# Reading an antibody interface on 7,8-dihydroneopterin aldolase

## The target and its site

The target is 7,8-dihydroneopterin aldolase from *Ferrovibrio*, an enzyme of folate biosynthesis; the chain below may be one domain of it. The binder is an antibody Fv, with one heavy-chain and one light-chain variable domain. All structures and binding outcomes here were computed with a model's interface score, and nothing was measured.

Target sequence: MTIHDRARAAWAEIPVPAITEASRPARRVFVRDLLLDALIGVYPEELTRAQKVLINMDLWVAETPGQPPRSYAEVVCYDNLVQRTKALLAEGHVGLVETLAERLAGLCLDDPRVLRTRVRVEKPDAIAEAAGVGVEIERRRG

Starting binder: VH: EVQLVQSGPELKKPGASVKVSCKASGYNITKHLMNWVRQAPGQGLEWMGWILKALGEKTYADDFKGRFVFSLDTSVSTAYLQISSLKAEDTAVYYCERIGLVTNWGQGTLVTVSS VL: DIQVTQSPSSLSASVGDRVTITCITSTDIKDVLNWYQQKPGKVPKLLISGASSLQPGVPSRFSGSGSGTDFTLTISSLQPEDVATYYCLQTKEHPFTFGQGTKVEIK

The two are predicted to dock like this:
């Protein structure tokens, strides 16, 4: 919403919403097409054999207005996220892609500066006729 | 690092029971599948079945349904194979195998069943 | 049950020779086959998963190929430390089934 344009001419294509969105500046940090081995799934061939999973994580991270980051400690580190993802996959067998997606969203949200995350997990090799099958979820803080 | 340390060799008479242990360290035994594999002297490998507590399941190959029982004691991070009513043909080395992104094997436990 | 027939049962070859071991399954198992090595007096070790994926730390002279029902383990240049019995295992369906093994010796 802009305060005064609405009064005179604005009712056809009014830009309304600046106040609310502008009060939460954020940047998108992402990991795209991370291809890792995982023990995942419930079929016999999945129980004893790792398969590729293709992971995409998007994080909307709150910014400190007026001050750019000065060090690694001031930014969300995607390298740390990748290492934690690898550790999570090594921790044990996961029954469903939905479960893995929820746990990855939890990892993303562990940093309190992350306002929202979108996580996609795919099994590219599970169904021969498909390039991949999987799940995508979105979770937000609060 | 992951390690699996199995109990020592056993000498038993037919009709007795034995409980082979596989003590795990370096990971949570409830989260990884544990295969059991046996090898009779001079013979090949034979898959017996597995236990995976994270999914609440265990499976036995047909020849191992009945007298063979897999279990876990999470308080001591140990997997067990119990064999009841031992027969001479149960004489074998019994292995535990953890399925992770990297697999790990116990050192094997020789069970000898002799009159 | 899926039958797994491994051949040969044994072989003897010279250092440097190319060695080929085959496994044939009674039904199509796609690529869901592992290869194991068991050196004399030692525990088995996974070499290859998924028919062709070499495990970390396994020498590059080992390779696997095949899909469906016909599978091959190849040692491109046999070394003295490769003396072992080799097994394939199908894990497509329960019960999982091993081949009977191939004993490899040096002449």
């Amino acid at each position: 919403m802009t305060i005064h344009d609405r009064a005179r001419a604005a009712w056809a294509e009014i830009p309304v919403p600046a106040i609310t969105e502008a009060s939460r500046p954020a940047r998108r940090v992402f990991v795209r097409d991370l291809l890792l081995d995982a023990l995942i799934g419930v079929y016999p061939e999945e129980l004893t054999r790792a398969q590729k999973v293709l992971i995409n994580m998007d994080l909307w991270v709150a910014e400190t207005p007026g001050q750019p980051p000065r060090s690694y400690a001031e930014v969300v580190c995607y390298d740390n996220l990748v290492q934690r993802t690898k550790a999570l996959l090594a921790e044990g067998h996961v029954g469903l892609v939905e479960t893995l997606a929820e746990r990855l969203a939890g990892l993303c949200l562990d940093d309190p500066r992350v306002l929202r995350t979108r996580v996609r997990v795919e099994k590219p090799d599970a169904i021969a006729e498909a390039a991949g099958v999987g799940v995508e979820i979105e979770r937000r803080r609060g | 690092e992951v390690q699996l340390v199995q109990s020592g060799p056993e000498l038993k008479k037919p009709g007795a029971s034995v409980k082979v242990s596989c003590k795990a360290s370096g990971y949570n035994i409830t989260k990884h599948l544990m295969n059991w594999v046996r090898q009779a002297p001079g013979q090949g490998l034979e898959w017996m079945g597995w236990i995976l507590k994270a999914l609440g399941e265990k499976t036995y190959a047909d020849d191992f349904k009945g007298r063979f029982v897999f279990s876990l004691d999470t308080s001591v991070s140990t997997a067990y194979l119990q064999i009841s009513s031992l027969k001479a043909e149960d004489t074998a080395v019994y292995y535990c195998e953890r399925i992770g992104l990297v697999t790990n094997w116990g050192q094997g436990t020789l069970v000898t069943v002799s009159s | 049950d899926i039958q797994v027939t491994q051949s040969p049962s044994s072989l003897s070859a010279s250092v440097g020779d190319r060695v080929t071991i085959t496994c044939i399954t009674s039904t199509d198992i796609k690529d869901v086959l592992n290869w194991y090595q068991q050196k004399p007096g030692k525990v088995p070790k996974l070499l290859i998963s998924g028919a062709s994926s070499l495990q970390p730390g396994v020498p590059s002279r080992f390779s696997g190929s095949g899909s469906g029902t016909d599978f091959t383990l190849t040692i491109s240049s046999l070394q003295p430390e490769d003396v072992a019995t080799y097994y394939c295992l199908q894990t497509k369906e329960h019960p999982f089934t091993f081949g009977q093994g191939t004993k490899v010796e040096i002449k």

Residues are numbered sequentially along each chain shown, not by an antibody scheme. The site combined helical residues (P44, E45, L47, L89, A90, E91, R103), a strand edge (D37, A38) and loops that included L39, T48, R49, G92 and H93. It was therefore mixed: greasy patches beside charged residues of both signs.

In the starting model, the heavy chain covered the D37/A38 edge, L47 and the A90–H93 stretch. Heavy-chain L101 lay against target D37, A38 and A90, while heavy-chain W50 and L33 met target L47. The light chain sat over P44 to R49, with light-chain D31 and K92 forming salt bridges to target R49 and E45. This binder was the first template. Each variant below was built on the current template, which changed only when a variant was predicted to bind better.

## Heavy-chain CDR-H3 at the D37–L39 edge

The first variant carried heavy-chain L55I and L101E with light-chain H94T. Heavy-chain L55 (CDR-H2) only grazed target V42, L47, H93 and G95; heavy-chain L101 (CDR-H3) lay against D37, A38 and A90; light-chain H94 (CDR-L3) rested on P44. Carrying these mutations, the binder was predicted to attach to the target less firmly, so the template stayed. I55 and T94 kept roughly the old contacts, but E101 held no lasting one. A likely contributor is charge, since an acid replaced a greasy side chain close to the target's own acidic D37.

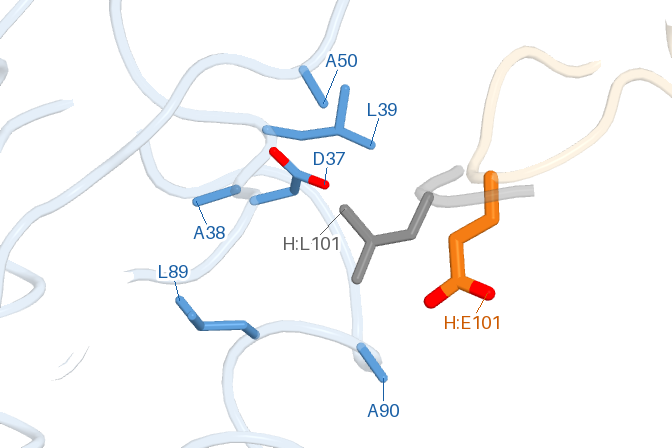
Heavy-chain L101E near target D37, A38, L39, A50, L89 and A90, with the old side chain in gray, the new one in orange and the target in blue. In every panel, a dashed line is a polar contact in that particular model; the description keeps to bonds found in a majority of the models.

The next variant joined heavy-chain L101Y to light-chain V32T and G50S. Leucine 101 had the contacts just described; light-chain V32 (CDR-L1) lay against target E45, and light-chain G50 (CDR-L2) scarcely reached R49. Per the model, binding moved upward relative to the template, and this variant became the new template. Y101 now covered D37, A38, L39, A50 and L89, and its side chain hydrogen-bonded to the backbone of L39 and L89. T32 stayed against E45, and S50 gained a hydrogen bond to R49. Tyrosine's larger, partly polar ring probably helped, though the three mutations arrived together.

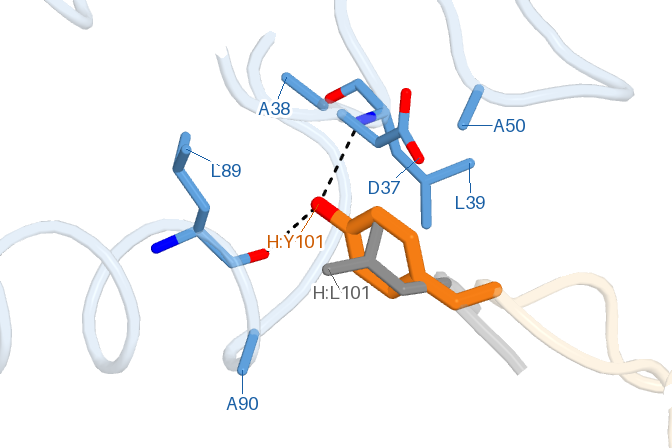
Heavy-chain L101Y beside target D37, A38, L39, A50, L89 and A90.

Heavy-chain L33I/L55V/Y101L followed. In the template, heavy-chain L33 (CDR-H1) met target L47, L55 grazed V42, L47 and G95, and Y101 had its broad contacts and two hydrogen bonds. The consequence of this trio was strongly weakened binding, by prediction, and the template was kept. I33 still met L47, V55 lost its light touch, and L101 fell back to D37, A38 and A90 without hydrogen bonds. Losing the polar aromatic ring may explain part of the drop, but the mutations cannot be separated here.

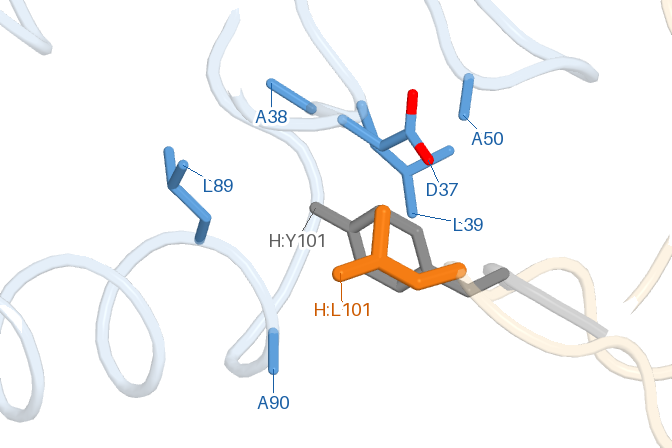
Heavy-chain Y101L near target D37, A38, L39, A50, L89 and A90.

Heavy-chain H32F/I99L/Y101H came next. Heavy-chain H32 (CDR-H1) hydrogen-bonded to the backbone of target E91 and lay on G92; heavy-chain I99 (CDR-H3) touched T48; Y101 was as before. It was through these three mutations that the binder was modified, and its modelled affinity for the target fell, leaving the template unchanged. F32 spread over L39, E91 and G92 but had no hydrogen bond, and L99 still touched T48. H101 kept contact with A38 and L39 and one bond, to the backbone of L89. Histidine's smaller ring probably covered less of this patch than tyrosine's, though the other two mutations may also have mattered.

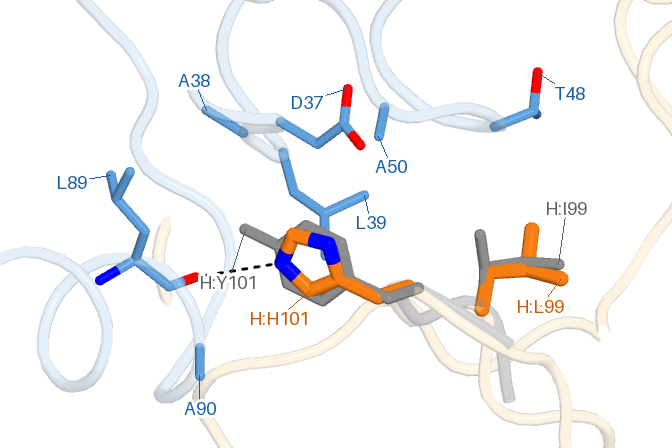
Heavy-chain Y101H and I99L near target D37, A38, L39, T48, A50, L89 and A90.

A single mutation, heavy-chain Y101L, then tested the position by itself, removing the tyrosine's contacts with D37, A38, L39, A50 and L89 and its two hydrogen bonds. In this variant, recognition of the target was predicted to be poorer, and the template stood. L101 again met only D37, A38 and A90. With nothing else mutated, the loss can be assigned to this position; leucine is greasy enough for the patch but has no polar group to hydrogen-bond with the backbone.

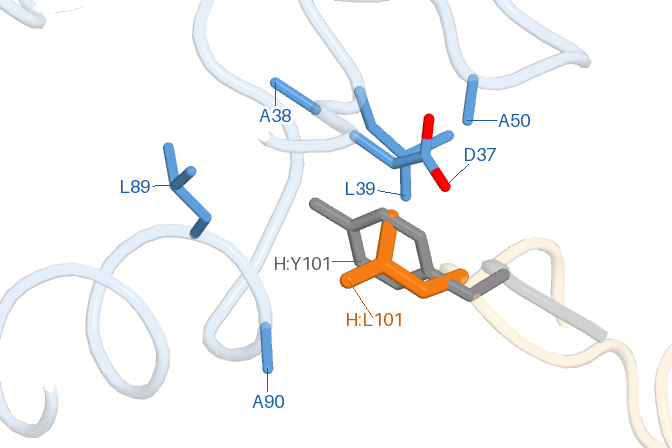
Heavy-chain Y101L, made alone, near target D37, A38, L39, A50, L89 and A90.

## Light-chain loops over E45, T48 and R49

Attention now shifts to the light chain, where T32N changed the CDR-L1 residue resting against target E45. The short version for this variant: likely no change in binding, so the template was retained. N32 gave up the contact with E45 and formed a hydrogen bond to R49 instead. One polar contact probably made up for the other.

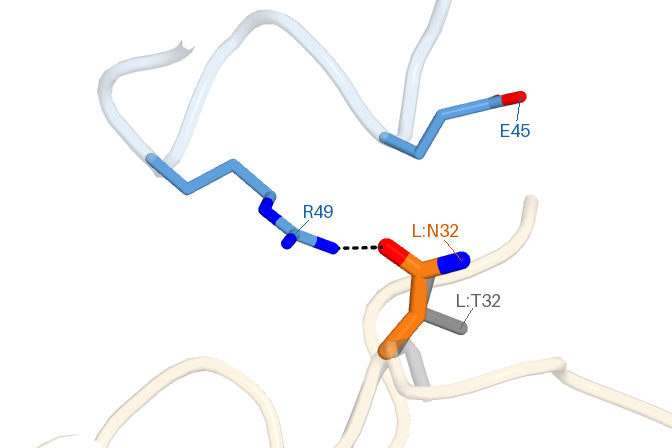
Light-chain T32N near target E45 and R49.

Light-chain T91S altered a CDR-L3 residue that touched target T48. Carrying it, the binder was predicted to attach to the target with equal firmness, and the template stayed in place. S91 still touched T48, added a hydrogen bond to it, and paired backbone to backbone with E45. Serine is small and polar like threonine, which fits the even result; the extra hydrogen bonds brought no predicted gain.

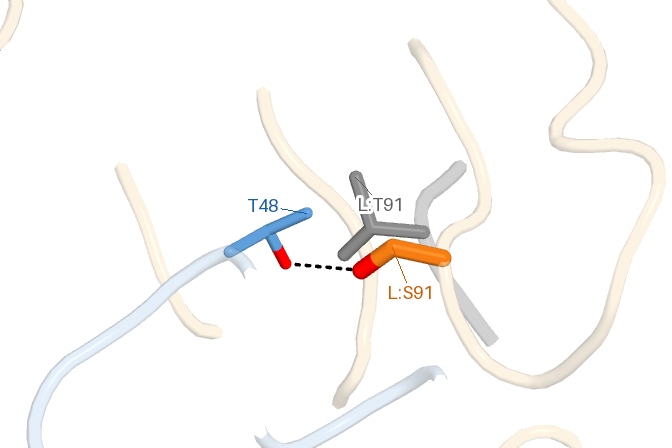
Light-chain T91S near target T48.

Light-chain T91R placed a long, positively charged side chain at the same position, where threonine had touched T48. Per the model, binding moved sharply downward relative to the template, which was kept. R91 hydrogen-bonded to the backbone of E45 but also pressed against R49, another positive charge. Repulsion between the two arginines, along with the added bulk, is a reasonable explanation.

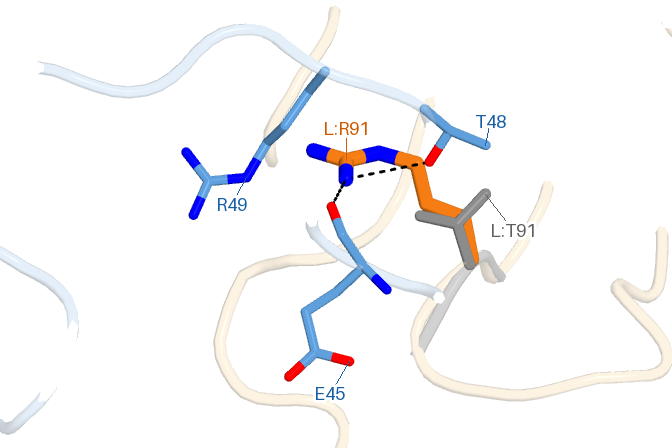
Light-chain T91R near target E45, T48 and R49.

## CDR-H1 and CDR-H3 around A90–H93

Heavy-chain Y101L returned, now with light-chain E93G and H94W. Y101 had its usual contacts; light-chain E93 (CDR-L3) just brushed target P44, and H94 rested on it. The predicted consequence was much weakened binding, and the template held. L101 made the same reduced contacts as before, G93 still brushed P44, and W94 reached both P44 and L47. Y101L alone had already been predicted to cost binding; the light-chain pair may have added to the loss, but its two mutations cannot be told apart, and W94's contacts show no obvious fault.

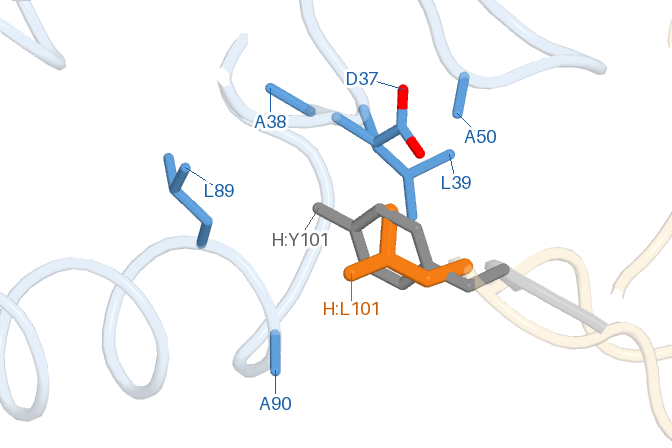
Heavy-chain Y101L near target D37, A38, L39, A50, L89 and A90.

Heavy-chain H32R stood alone. H32 had hydrogen-bonded to the backbone of target E91 and lain on G92. It was through this mutation that the binder was modified, and its predicted affinity for the target fell steeply; the template remained. R32 still lay on G92 and moved its hydrogen bond to the backbone of A90. Those contacts look much like the old ones, so they do not explain so large a drop.

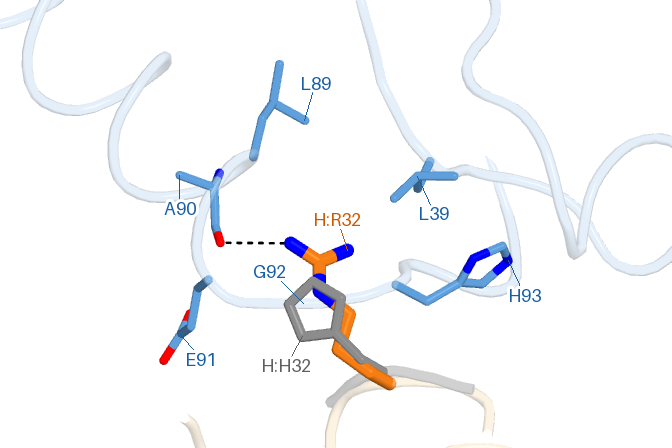
Heavy-chain H32R near target L39, L89, A90, E91, G92 and H93.

The following variant combined heavy-chain G100S and Y101V with light-chain T32A. Heavy-chain G100 (CDR-H3) had only a slight contact with target L39, Y101 had its full set, and light-chain T32 lay against E45. In this variant, recognition of the target was predicted to be far poorer, and the template was unchanged. S100 was no closer to L39, V101 kept only faint contact with L39 and A50, and A32 hardly met E45. The small valine probably left much of the tyrosine's surface uncovered, though the share of each mutation is unknown.

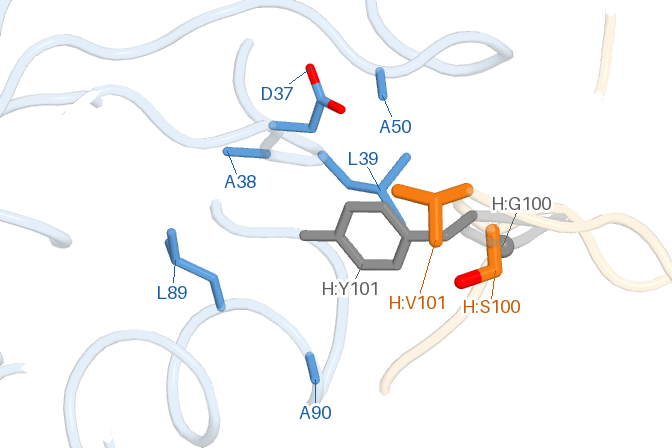
Heavy-chain Y101V and G100S near target D37, A38, L39, A50, L89 and A90.

Heavy-chain H32N/L33Y/Y101W changed three residues that met, in turn, E91 and G92, then L47, then the D37–L89 patch. The short version for this variant: likely much worse binding, with the template retained. The model could not place the new side chains reliably, so there are no contacts from which to draw a reason.

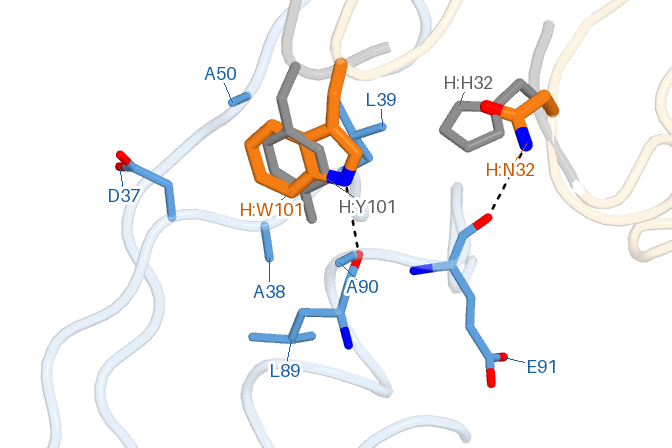
Heavy-chain Y101W and H32N near target D37, A38, L39, A50, L89, A90 and E91.

Heavy-chain Y101S, made alone, replaced the same tyrosine with a small polar residue. Carrying it, the binder was predicted to attach to the target far less firmly, and the template stayed. S101 only skimmed L39. Serine is polar but small, so polarity without a large ring was probably not enough here.

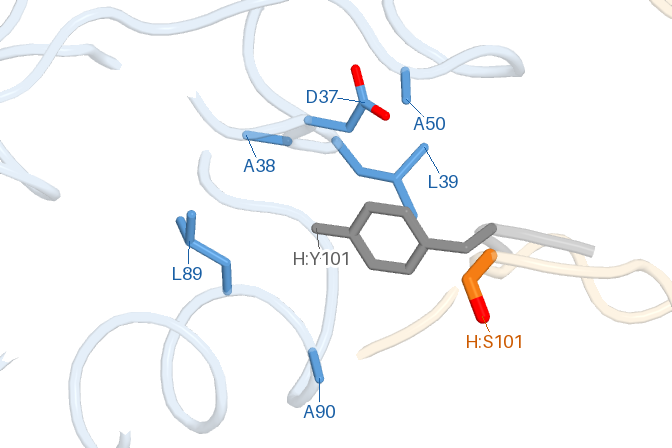
Heavy-chain Y101S near target D37, A38, L39, A50, L89 and A90.

Heavy-chain L33I and G100Y were then joined to light-chain T91G. L33 had met target L47, G100 had grazed L39, and T91 had touched T48. Per the model, binding moved downward relative to the template, which was kept. I33 met L47 and H93, and Y100 gained both contact with A90 and a hydrogen bond to its backbone, while G91 made only slight contact with P44 and E45. The missing side chain at 91 may have contributed, but the gains elsewhere leave the result only partly explained.

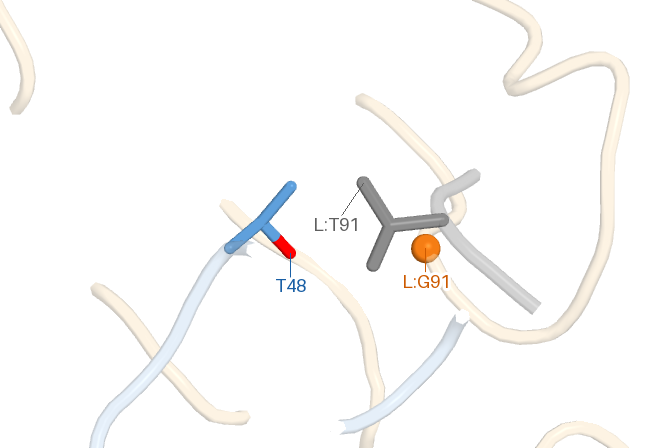
Light-chain T91G near target T48.

## CDR-L3 at P44 and CDR-H1 at L47

Light-chain F96Y altered the CDR-L3 ring that rested on target P44 and T48. The consequence of this single mutation was strengthened binding, by prediction, and the variant became the new template. Y96 kept both contacts, and its side chain added a hydrogen bond to the backbone of P44. Since tyrosine keeps phenylalanine's aromatic ring and adds a hydroxyl, that polar group is the likely source of the gain.

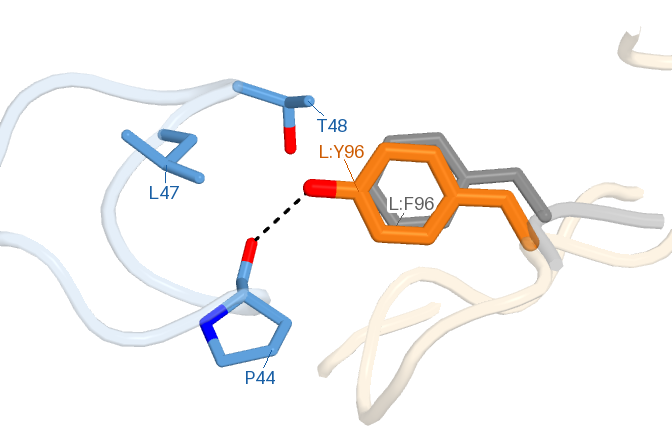
Light-chain F96Y near target P44, L47 and T48.

Heavy-chain L33F came with light-chain S50N and T91P. In the template, L33 met target L47, S50 hydrogen-bonded to R49, and T91 paired backbone to backbone with E45. It was through these three mutations that the binder was modified, and its predicted affinity for the target fell far; the template stood. None of the new side chains was placed reliably, so the cause stays open.

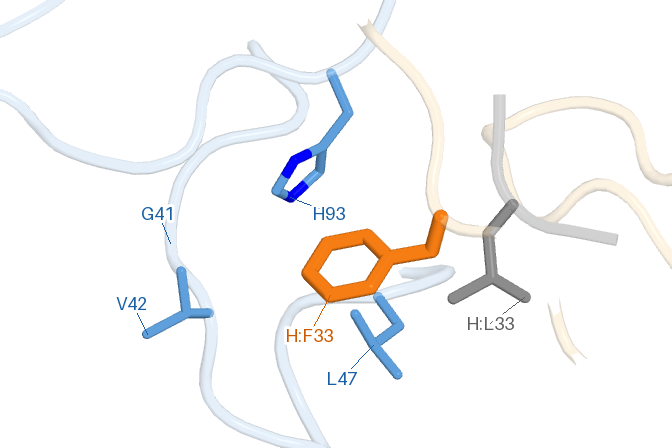
Heavy-chain L33F near target G41, V42, L47 and H93.

The best design was therefore the F96Y variant. It differed from the start by heavy-chain L101Y and light-chain V32T, G50S and F96Y, and it was predicted to bind better than the start.

Best design: VH: EVQLVQSGPELKKPGASVKVSCKASGYNITKHLMNWVRQAPGQGLEWMGWILKALGEKTYADDFKGRFVFSLDTSVSTAYLQISSLKAEDTAVYYCERIGYVTNWGQGTLVTVSS VL: DIQVTQSPSSLSASVGDRVTITCITSTDIKDTLNWYQQKPGKVPKLLISSASSLQPGVPSRFSGSGSGTDFTLTISSLQPEDVATYYCLQTKEHPYTFGQGTKVEIK

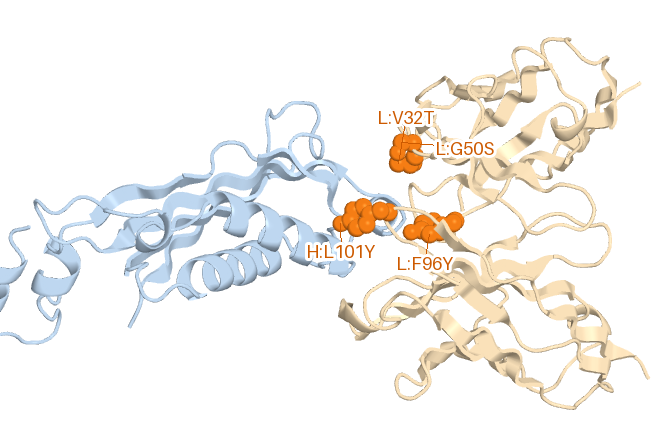
The whole final complex, with the target in pale blue, the binder in pale orange and the side chains that differ from the start as orange spheres.

## What this site asks of a binder

The predictions favored, above all, tyrosine at heavy-chain 101: a broad aromatic ring against target D37, A38, L39, A50 and L89 that also hydrogen-bonds to the backbone. Leucine and serine were each worse alone; glutamate, valine, histidine and tryptophan appeared only in losing combinations. Light-chain 96 followed the same logic at P44 and T48, where tyrosine was favored over phenylalanine.

Near target E45 and R49, small polar residues suited the light chain. Threonine and asparagine were level at 32, as were threonine and serine at 91, where arginine was best avoided. Glycine and proline at 91 are doubtful, having been tried only in combinations. Serine at 50 came in with a winning group, so its own share is unknown.

On the heavy chain, histidine at 32 was favored over arginine, and leucine at 33 is the cautious choice against target L47, since its replacements lost only in company. Light-chain D31 and K92, facing charges opposite to their own, were never varied, nor were heavy-chain K31, W50 and L52; keeping them is prudent rather than proven.